Fitting a minibinder to a HigA antidote protein

How can a small helical protein settle against a surface that mixes greasy side chains with hydroxyl groups and charges? Covering nonpolar atoms is usually favorable, but a polar group stripped of water needs a new partner. That is the problem posed here by a HigA family addiction module antidote protein from an unclassified Massilia, possibly a single domain of it. All structures and binding effects described here are computer predictions, not measurements.

The target sequence is: MVTMHPGEYLRLSYIERGPLDVAELASRLEIPLSELNALIAEERCITGELAIRLEKVLGRSAESWLSLQSMYELATARKAMRGLKLIPYDFALPLPEGVDYPSDEQIAAWASA

The starting binder, 66 residues long, is: SEELIEELAEGEYESFVDAVDAWFDAYDAIRENFYASGSTDYGALSQARADLNEVLLEILEEIENR

The predicted pose of the binder on its target:
């Protein structure tokens, strides 16, 4: 599964194609230049706070930035975790012995009373 | 909206950046329409986001396989 790191998208769409350089963007976002450079280098993720700063400065919604990041993170994790086998929990398993829970009929009777 | 999701899927994209740009536009429009309508059906908004994300992933896969 293929996706794009949000730092790569930011660099390609707003730095290389726009009038802003990295230093001016960091100034407008009011974050350290080192923090912005780390994102562009794909060495860190977008926090909720950074997503809101990006929305206010660039206009793309915070939710969109975080969704792009989530897709990238899941694609990366799925690739790294191929072959992992876990046993799903079976929600239809009977209650442990000795546990006395009301039946569906009893629950319905209580709701009708 | 379903129209925005369809427009994204029908577009021709030469690069990942162009597809992601279109996805941002569609997602932001869906969000704005949801809040402008006054809806509180957050499940519907979440489903629309999931559908839009699935379309983007399909487009990126298609570009990669060229």
């Amino acid at each position: 599964m293929v996706t794009m790191h949000p730092g790569e998208y930011l660099r390609l769409s707003y730095i290389e194609r726009g009038p802003l350089d990295v230093a001016e963007l960091a100034s407008r976002l009011e974050i350290p230049l080192s923090e912005l450079n780390a994102l562009i280098a794909e060495e860190r993720c977008i926090t909720g706070e950074l997503a809101i700063r990006l929305e206010k400065v660039l206009g793309r919604s915070a939710e969109s930035w975080l969704s792009l990041q989530s897709m990238y993170e899941l694609a990366t994790a799925r690739k790294a975790m191929r072959g992992l086998k876990l046993i799903p929990y079976d929600f239809a398993l009977p209650l442990p012995e000795g546990v006395d829970y009301p039946s569906d009929e009893q629950i319905a009777a209580w709701a009708s009373a | 909206s379903e129209e925005l999701i369809e427009e994204l899927a029908e577009g021709e994209y030469e690069s990942f950046v162009d597809a992601v740009d279109a996805w941002f536009d569609a997602y932001d429009a869906i969000r704005e329409n949801f809040y402008a309508s006054g809806s509180t059906d957050y499940g519907a908004l979440s489903q629309a986001r999931a559908d839009l994300n699935e379309v983007l992933l399909e487009i990126l896969e298609e570009i990669e396989n060229r």

The binder faces the target with its second and third helices. Every change is made in the binder, and each variant is built on and compared with the current lead, initially the starting design.

What happens when V17A trims a side chain in helix 2? The variant ranks higher and becomes the current lead. Val17 lay against the target's Met4 and Leu12, whereas alanine reaches only Leu12. Elsewhere, binder Leu57 gains target Thr3, binder Leu60 loses target Val2, and binder Asp28 loses its hydrogen bond to target Ser64. The contacts do not explain the gain, though alanine's preference for helices may contribute.

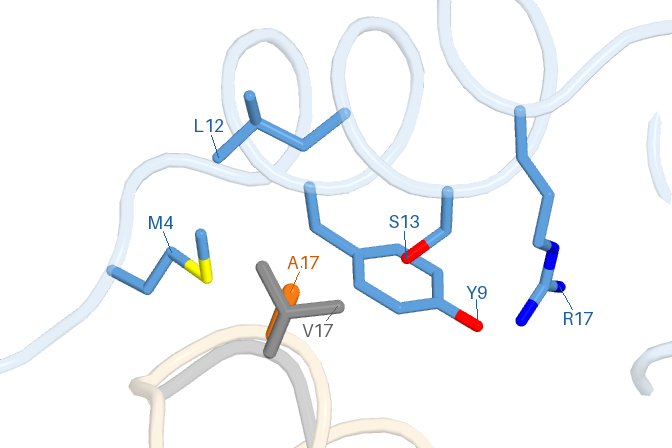
V17A near target Met4 and Leu12, with the old side chain gray, the new one orange and target residues blue. Only one of the repeated predictions is pictured each time, with dashes for its possible hydrogen bonds; the discussion ignores those that don't recur across predictions.

How does the binder fare with F16K and W23F, both in helix 2? The modelled interface deteriorates sharply. Lys16 keeps the old phenylalanine's contact with target Met4 but not with Val2. Trp23 spanned the target's Ser64, Ser67, Leu68 and Met71, and the smaller Phe23 retains only Ser67 and Met71. Reduced coverage of that helix is a plausible cause, but the two changes cannot be separated here.

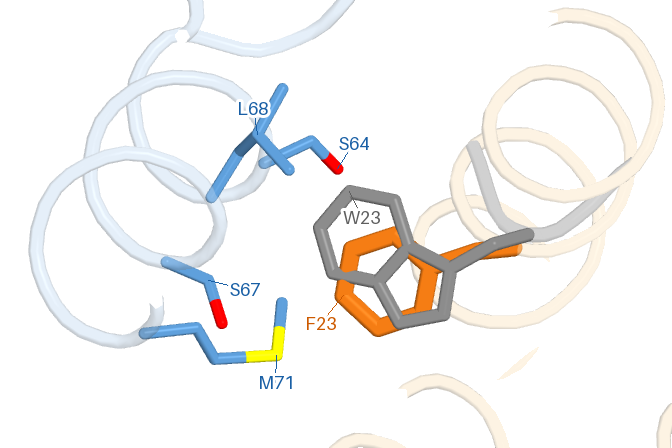
W23F beside target Ser64, Ser67, Leu68 and Met71.

What does W23T do on its own? It is predicted to destabilize the complex greatly. Threonine makes no lasting contact with the helix that tryptophan covered, and binder Val20 and Phe24 also lose some packing. New polar contacts, including a salt bridge from binder Asp28 to target Arg60, do not compensate. The broad indole ring appears to support its neighbors as well as cover the target.

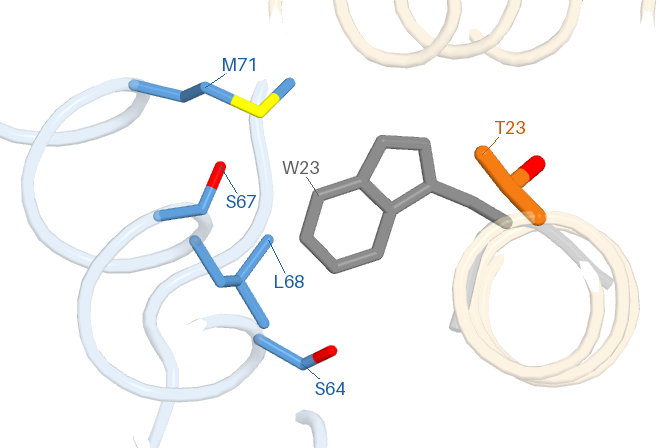
W23T with target Ser64, Ser67, Leu68 and Met71.

Does swapping isomers in helix 3, with L60I, make a difference? It does: the variant ranks far lower. Ile60 still meets target Thr3, but binder Phe16 and Glu64 lose target Val2, and binder Leu57 loses Met1. Isoleucine branches closer to the backbone than leucine, which may disturb how the target's N-terminal segment lies against the binder.

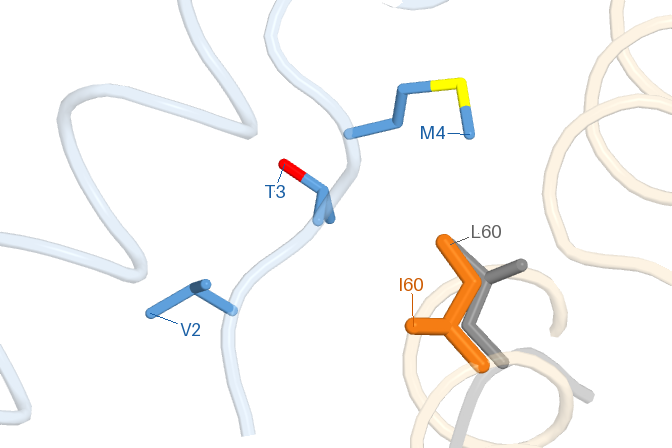
L60I beside target Val2, Thr3 and Met4.

What follows from N53L and L60F together in helix 3? The modelled interaction gets much weaker. Leu53 stays against target Met71 but cannot make asparagine's hydrogen bond to Ser67. Phe60 extends beyond target Thr3 to Val2 and Met71, while binder Trp23 loses Met71 and binder Val20 loses Met4. The ring may be displacing useful packing, although the missing hydrogen bond could also matter.

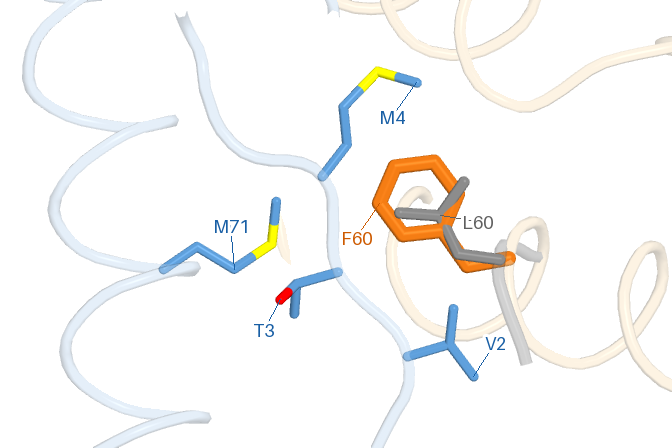
L60F among target Val2, Thr3, Met4 and Met71.

How do N53S and E61L, also in helix 3, compare with the current lead? The pair ranks lower. Ser53 preserves contact with target Met71 but loses the bond to Ser67, perhaps because it is too short. Glu61 only grazed target Met1 and Val2, and leucine merely brushes Val2, so its nonpolar surface finds little to cover. Neither change can be blamed individually.

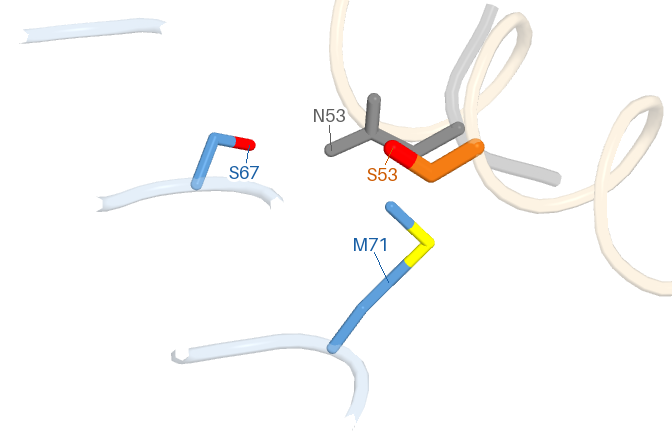
N53S with target Ser67 and Met71.

What if L60F is paired with E61Y? The complex is predicted to be strongly destabilized. Phe60 adds target Met1 and Val2 to the existing Thr3 contact, while Tyr61 finds no stable partner. Binder Phe16 shifts from target Val2 to Thr3, Val20 loses target Met4, and Leu57 loses target Met1. In both variants carrying it, Phe60 gains contacts as other residues lose theirs, which suggests crowding.

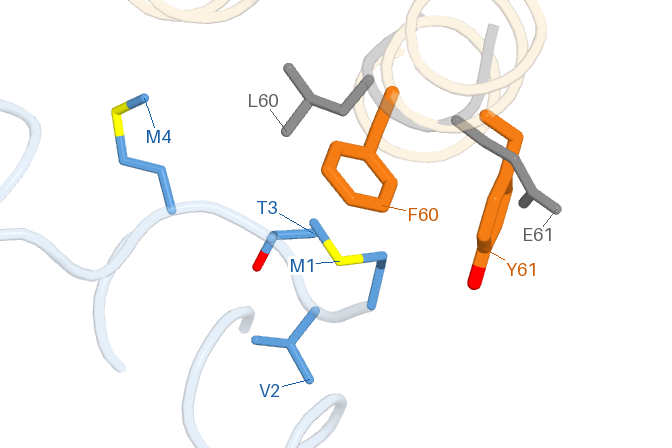
L60F and E61Y near target Met1, Val2, Thr3 and Met4.

What comes of exchanging an acid for an aromatic ring in helix 2, with D25Y? The modelled interaction weakens. Asp25 formed a salt bridge with target Arg60, which tyrosine only skims. Since no other contact changes, the lost charge pairing is the likeliest explanation.

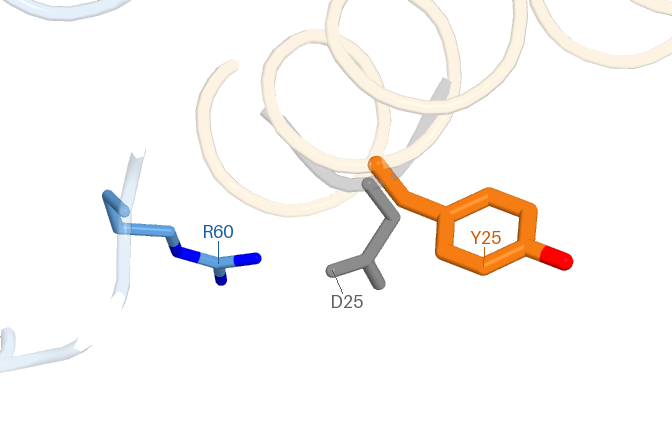
D25Y beside target Arg60.

How much does one added hydroxyl matter in F24Y, in helix 2? The variant ranks far lower, and its placement on the target is too uncertain to read contacts from. Phe24 sat among the target's Tyr9, Arg60, Ser64, Trp65 and Leu68. Such an enclosed pocket may offer neither room nor a partner for a hydroxyl, but that is an inference from the phenylalanine structure.

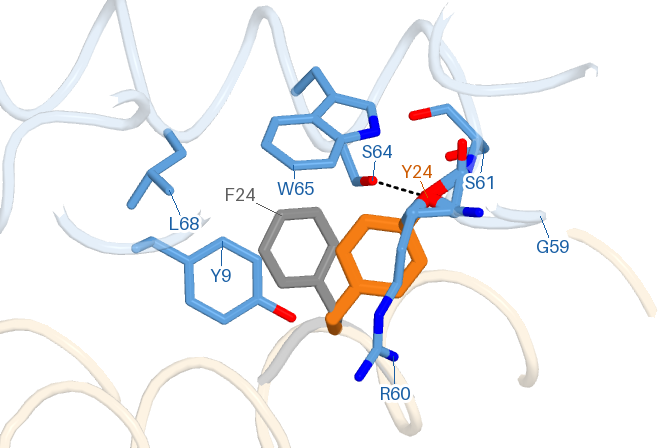
F24Y with nearby target residues including Tyr9, Arg60, Ser64, Trp65 and Leu68.

What is the effect of R31K in helix 2 combined with L60I? The modelled interface deteriorates badly. Lys31 preserves arginine's salt bridge to target Glu63. Ile60 now has only glancing contact with target Val2 and Thr3, binder Phe16 and Glu64 again lose Val2, and binder Leu57 loses target Met71. L60I alone already brought a large drop, so this says little about lysine.

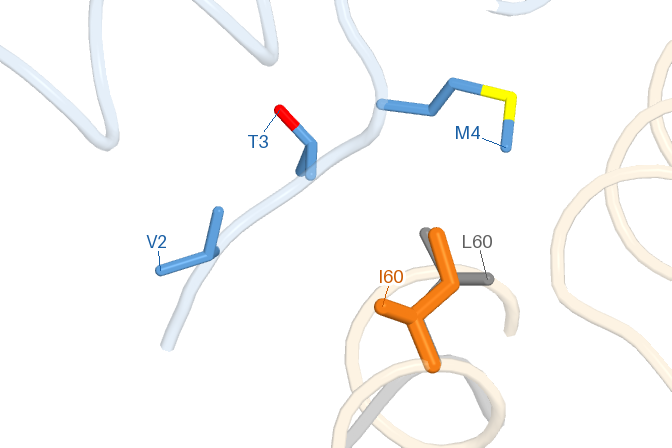
L60I near the target's N-terminal Val2, Thr3 and Met4.

How does a larger ring fare in helix 2, with Y27W? It ranks much lower. Tyr27 lay across target Glu63, Ser64 and Ser67, yet tryptophan touches only Ser64. Neighboring binder Asp28 also loses its hydrogen bond to the backbone of target Ser61. The wider ring probably cannot lie as closely against this polar stretch.

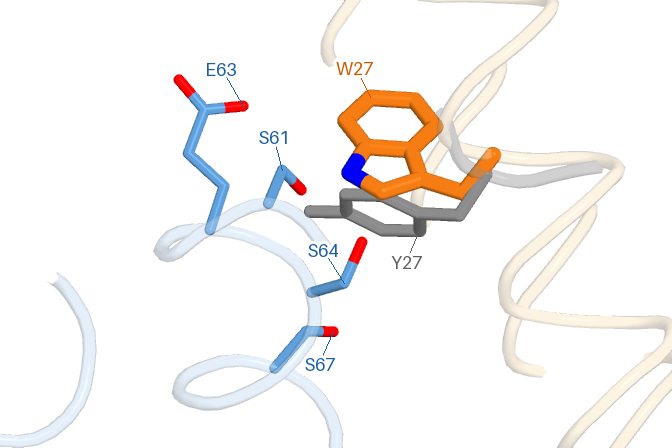
Y27W with target Ser61, Glu63, Ser64 and Ser67.

What does N53I do with no accompanying change? It is predicted to destabilize the complex. Isoleucine keeps the contact with target Met71 and loses the hydrogen bond to Ser67. Binder Arg49 picks up a bond to that serine, while binder Tyr27 loses touch with it. Leucine, serine and isoleucine all forfeit asparagine's bond, suggesting that an amide of this length suits the position.

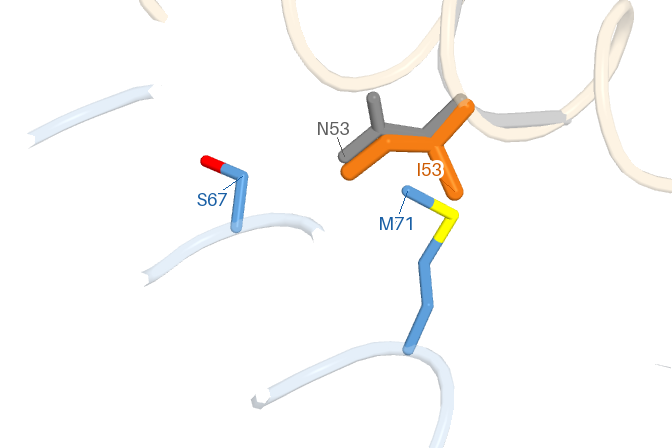
N53I beside target Ser67 and Met71.

Where do the adjacent changes Y27K and D28E leave the binder? Its modelled interaction becomes far weaker. Of tyrosine's target partners, Lys27 retains only Ser64. Glu28 keeps aspartate's charge but loses the hydrogen bonds to target Ser61, and the bridge from binder Arg31 to target Glu63 disappears too. This polar network seems to depend on precise geometry, though each change's share is unknown.

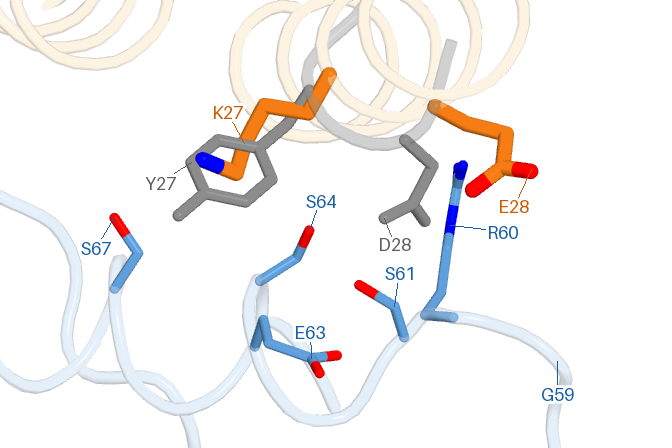
Y27K and D28E near target Ser61, Glu63, Ser64 and Ser67.

What results from A17I together with F24D? The variant falls far lower in the ranking. Ile17 adds target Met4 and Tyr9 to alanine's Leu12 contact. Asp24 forms a salt bridge with target Arg60 and a hydrogen bond with Ser64, but abandons Tyr9, Trp65 and Leu68, while binder Asp25 loses its own bridge to Arg60. Emptying the aromatic pocket probably costs more than the new bonds repay, though isoleucine may add to the loss.

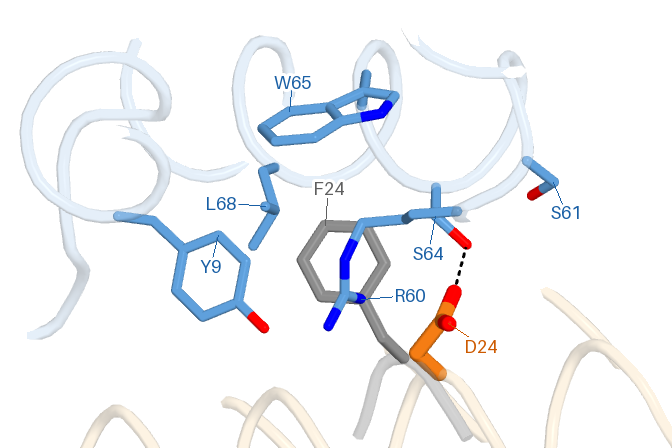
F24D among target Tyr9, Arg60, Ser64, Trp65 and Leu68.

What happens when F16K is combined with Y42P, near the start of helix 3? The modelled interface improves, and this variant becomes the current lead. Lys16 touches target Val2 and Met4 as phenylalanine did, presumably through its hydrocarbon stem. Position 42 has no persistent target contact before or after, though proline can suit a helix's first turn. Binder Leu60 regains target Val2, Glu61 bonds to that valine's backbone, and Leu57 loses target Thr3. Neither change earns sole credit, but the result points toward W23F as the trouble in the earlier F16K variant.

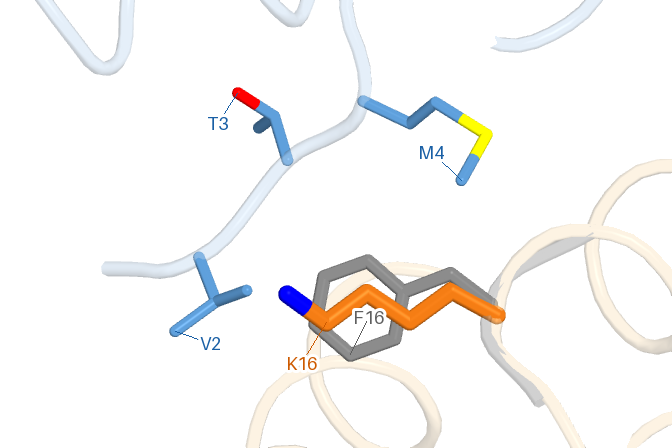
F16K beside target Val2, Thr3 and Met4.

How do D28V and R31H, both in helix 2, affect the complex? They are predicted to destabilize it severely. Valine cannot replace aspartate's hydrogen bonds to the side chain and backbone of target Ser61. Histidine, shorter than arginine and mostly uncharged, loses the salt bridge to target Glu63. Either loss, or both, could account for the drop.

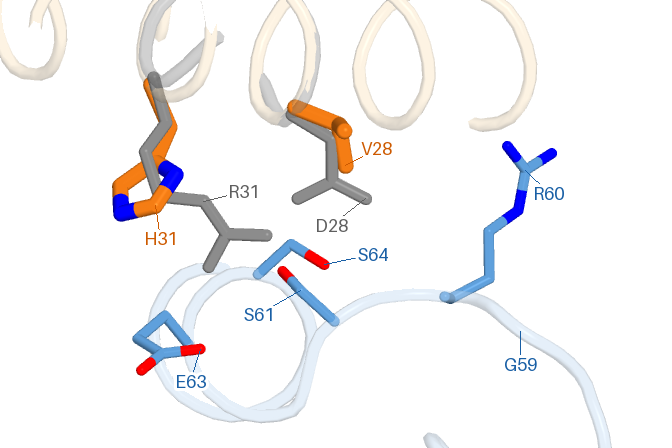
D28V and R31H near target Arg60, Ser61, Glu63 and Ser64.

What about S46K and R49L in helix 3? The modelled interaction gets stronger, and both changes pass into the current lead. Arg49 only just reached target Glu63, and neither new residue holds a target contact. Binder Arg31 now rests against Glu63 in addition to pairing with its charge, while binder Glu61 loses its bond to target Val2. The contacts leave the gain largely unexplained; the pair may act by steadying the binder's own fold.

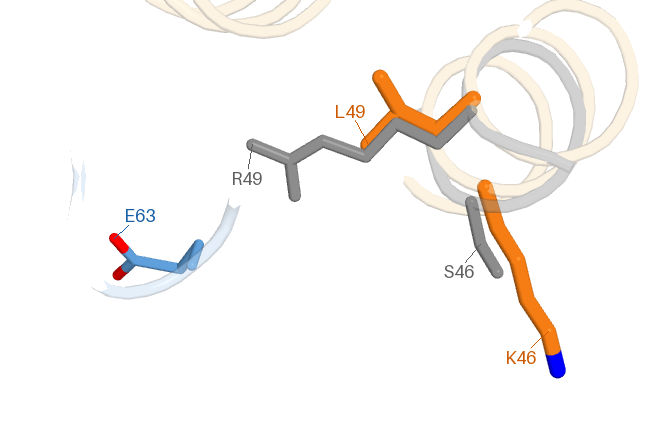
R49L and S46K with target Glu63.

What does E64V do near the end of helix 3? The ranking is essentially unchanged, so the current lead keeps Glu64. Valine touches target Val2 just as glutamate did, suggesting that the charge is dispensable. A new salt bridge from binder Lys16 to target Glu8 and the return of binder Glu61's bond to Val2 bring no clear benefit.

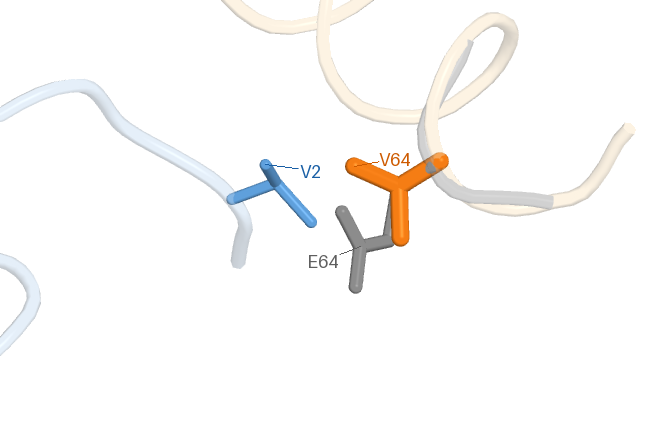
E64V beside target Val2.

How does the binder respond to W23F together with F24M? It ranks lower. Phe23 retains only Met71 among tryptophan's target partners. Met24 still meets target Tyr9, Arg60, Ser64 and Trp65, but neither new residue reaches Leu68. Flexible, nonpolar methionine may fill the pocket better than tyrosine or aspartate, consistent with the milder drop, but it is never tested alone.

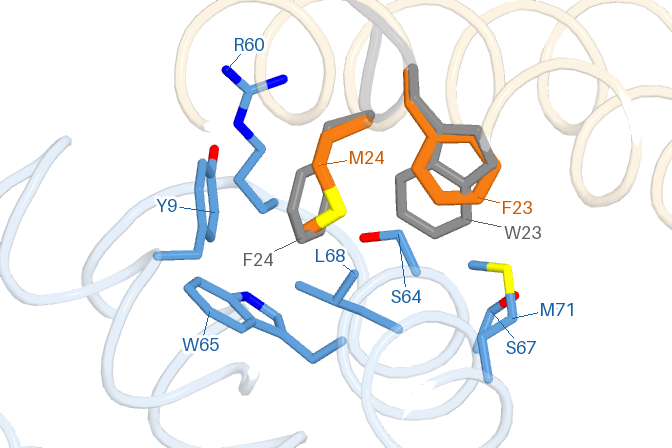
F24M and W23F with target Tyr9, Arg60, Ser64, Trp65, Ser67, Leu68 and Met71.

The best design overall carries F16K, V17A, Y42P, S46K and R49L. It ranks far higher than the start, and its interface is predicted with confidence.

Its sequence is: SEELIEELAEGEYESKADAVDAWFDAYDAIRENFYASGSTDPGALKQALADLNEVLLEILEEIENR

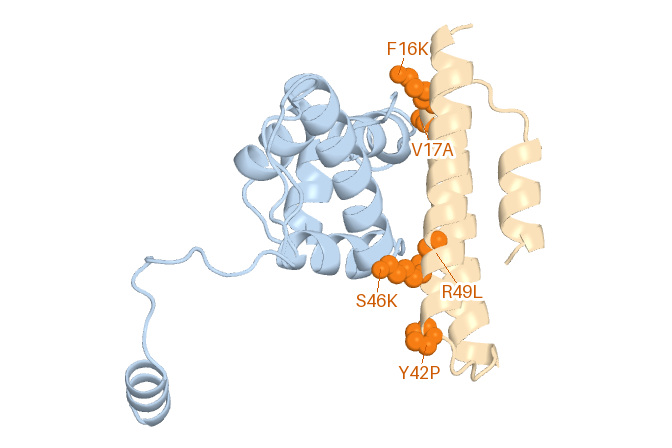
The final complex, with the target pale blue, the binder pale orange and the side chains that differ from the start shown as orange spheres.

What, then, does this target want? The predictions favor a nonpolar core in binder helix 2, with Trp23 spread over the target helix from Ser64 to Met71 and Phe24 in the pocket lined by target Tyr9, Trp65 and Leu68. Binder Val20 lies alongside, and a small Ala17 suffices against target Leu12. In helix 3, they favor leucine at 60 against target Val2 and Thr3, with the unvaried Leu56 and Leu57 covering target Met71.

Around that core, the favored designs keep well-matched polar partners. Binder Asp18, Asp21 and Asp25 face the target's Arg17 and Arg60, although only Asp25 is tested. Binder Asp28 bonds to target Ser61, Arg31 pairs with target Glu63, Tyr27 lies along the same stretch, and Asn53 bonds to target Ser67.

The predictions disfavor shrinking position 23, putting a polar group at 24, enlarging the ring at 27, using isoleucine or probably phenylalanine at 60, and trading polar bonds for nonpolar bulk. They leave the most freedom at the margins, at binder positions 16, 17, 42, 46, 49 and 64, where extra contacts are a poor guide to how a variant ranks.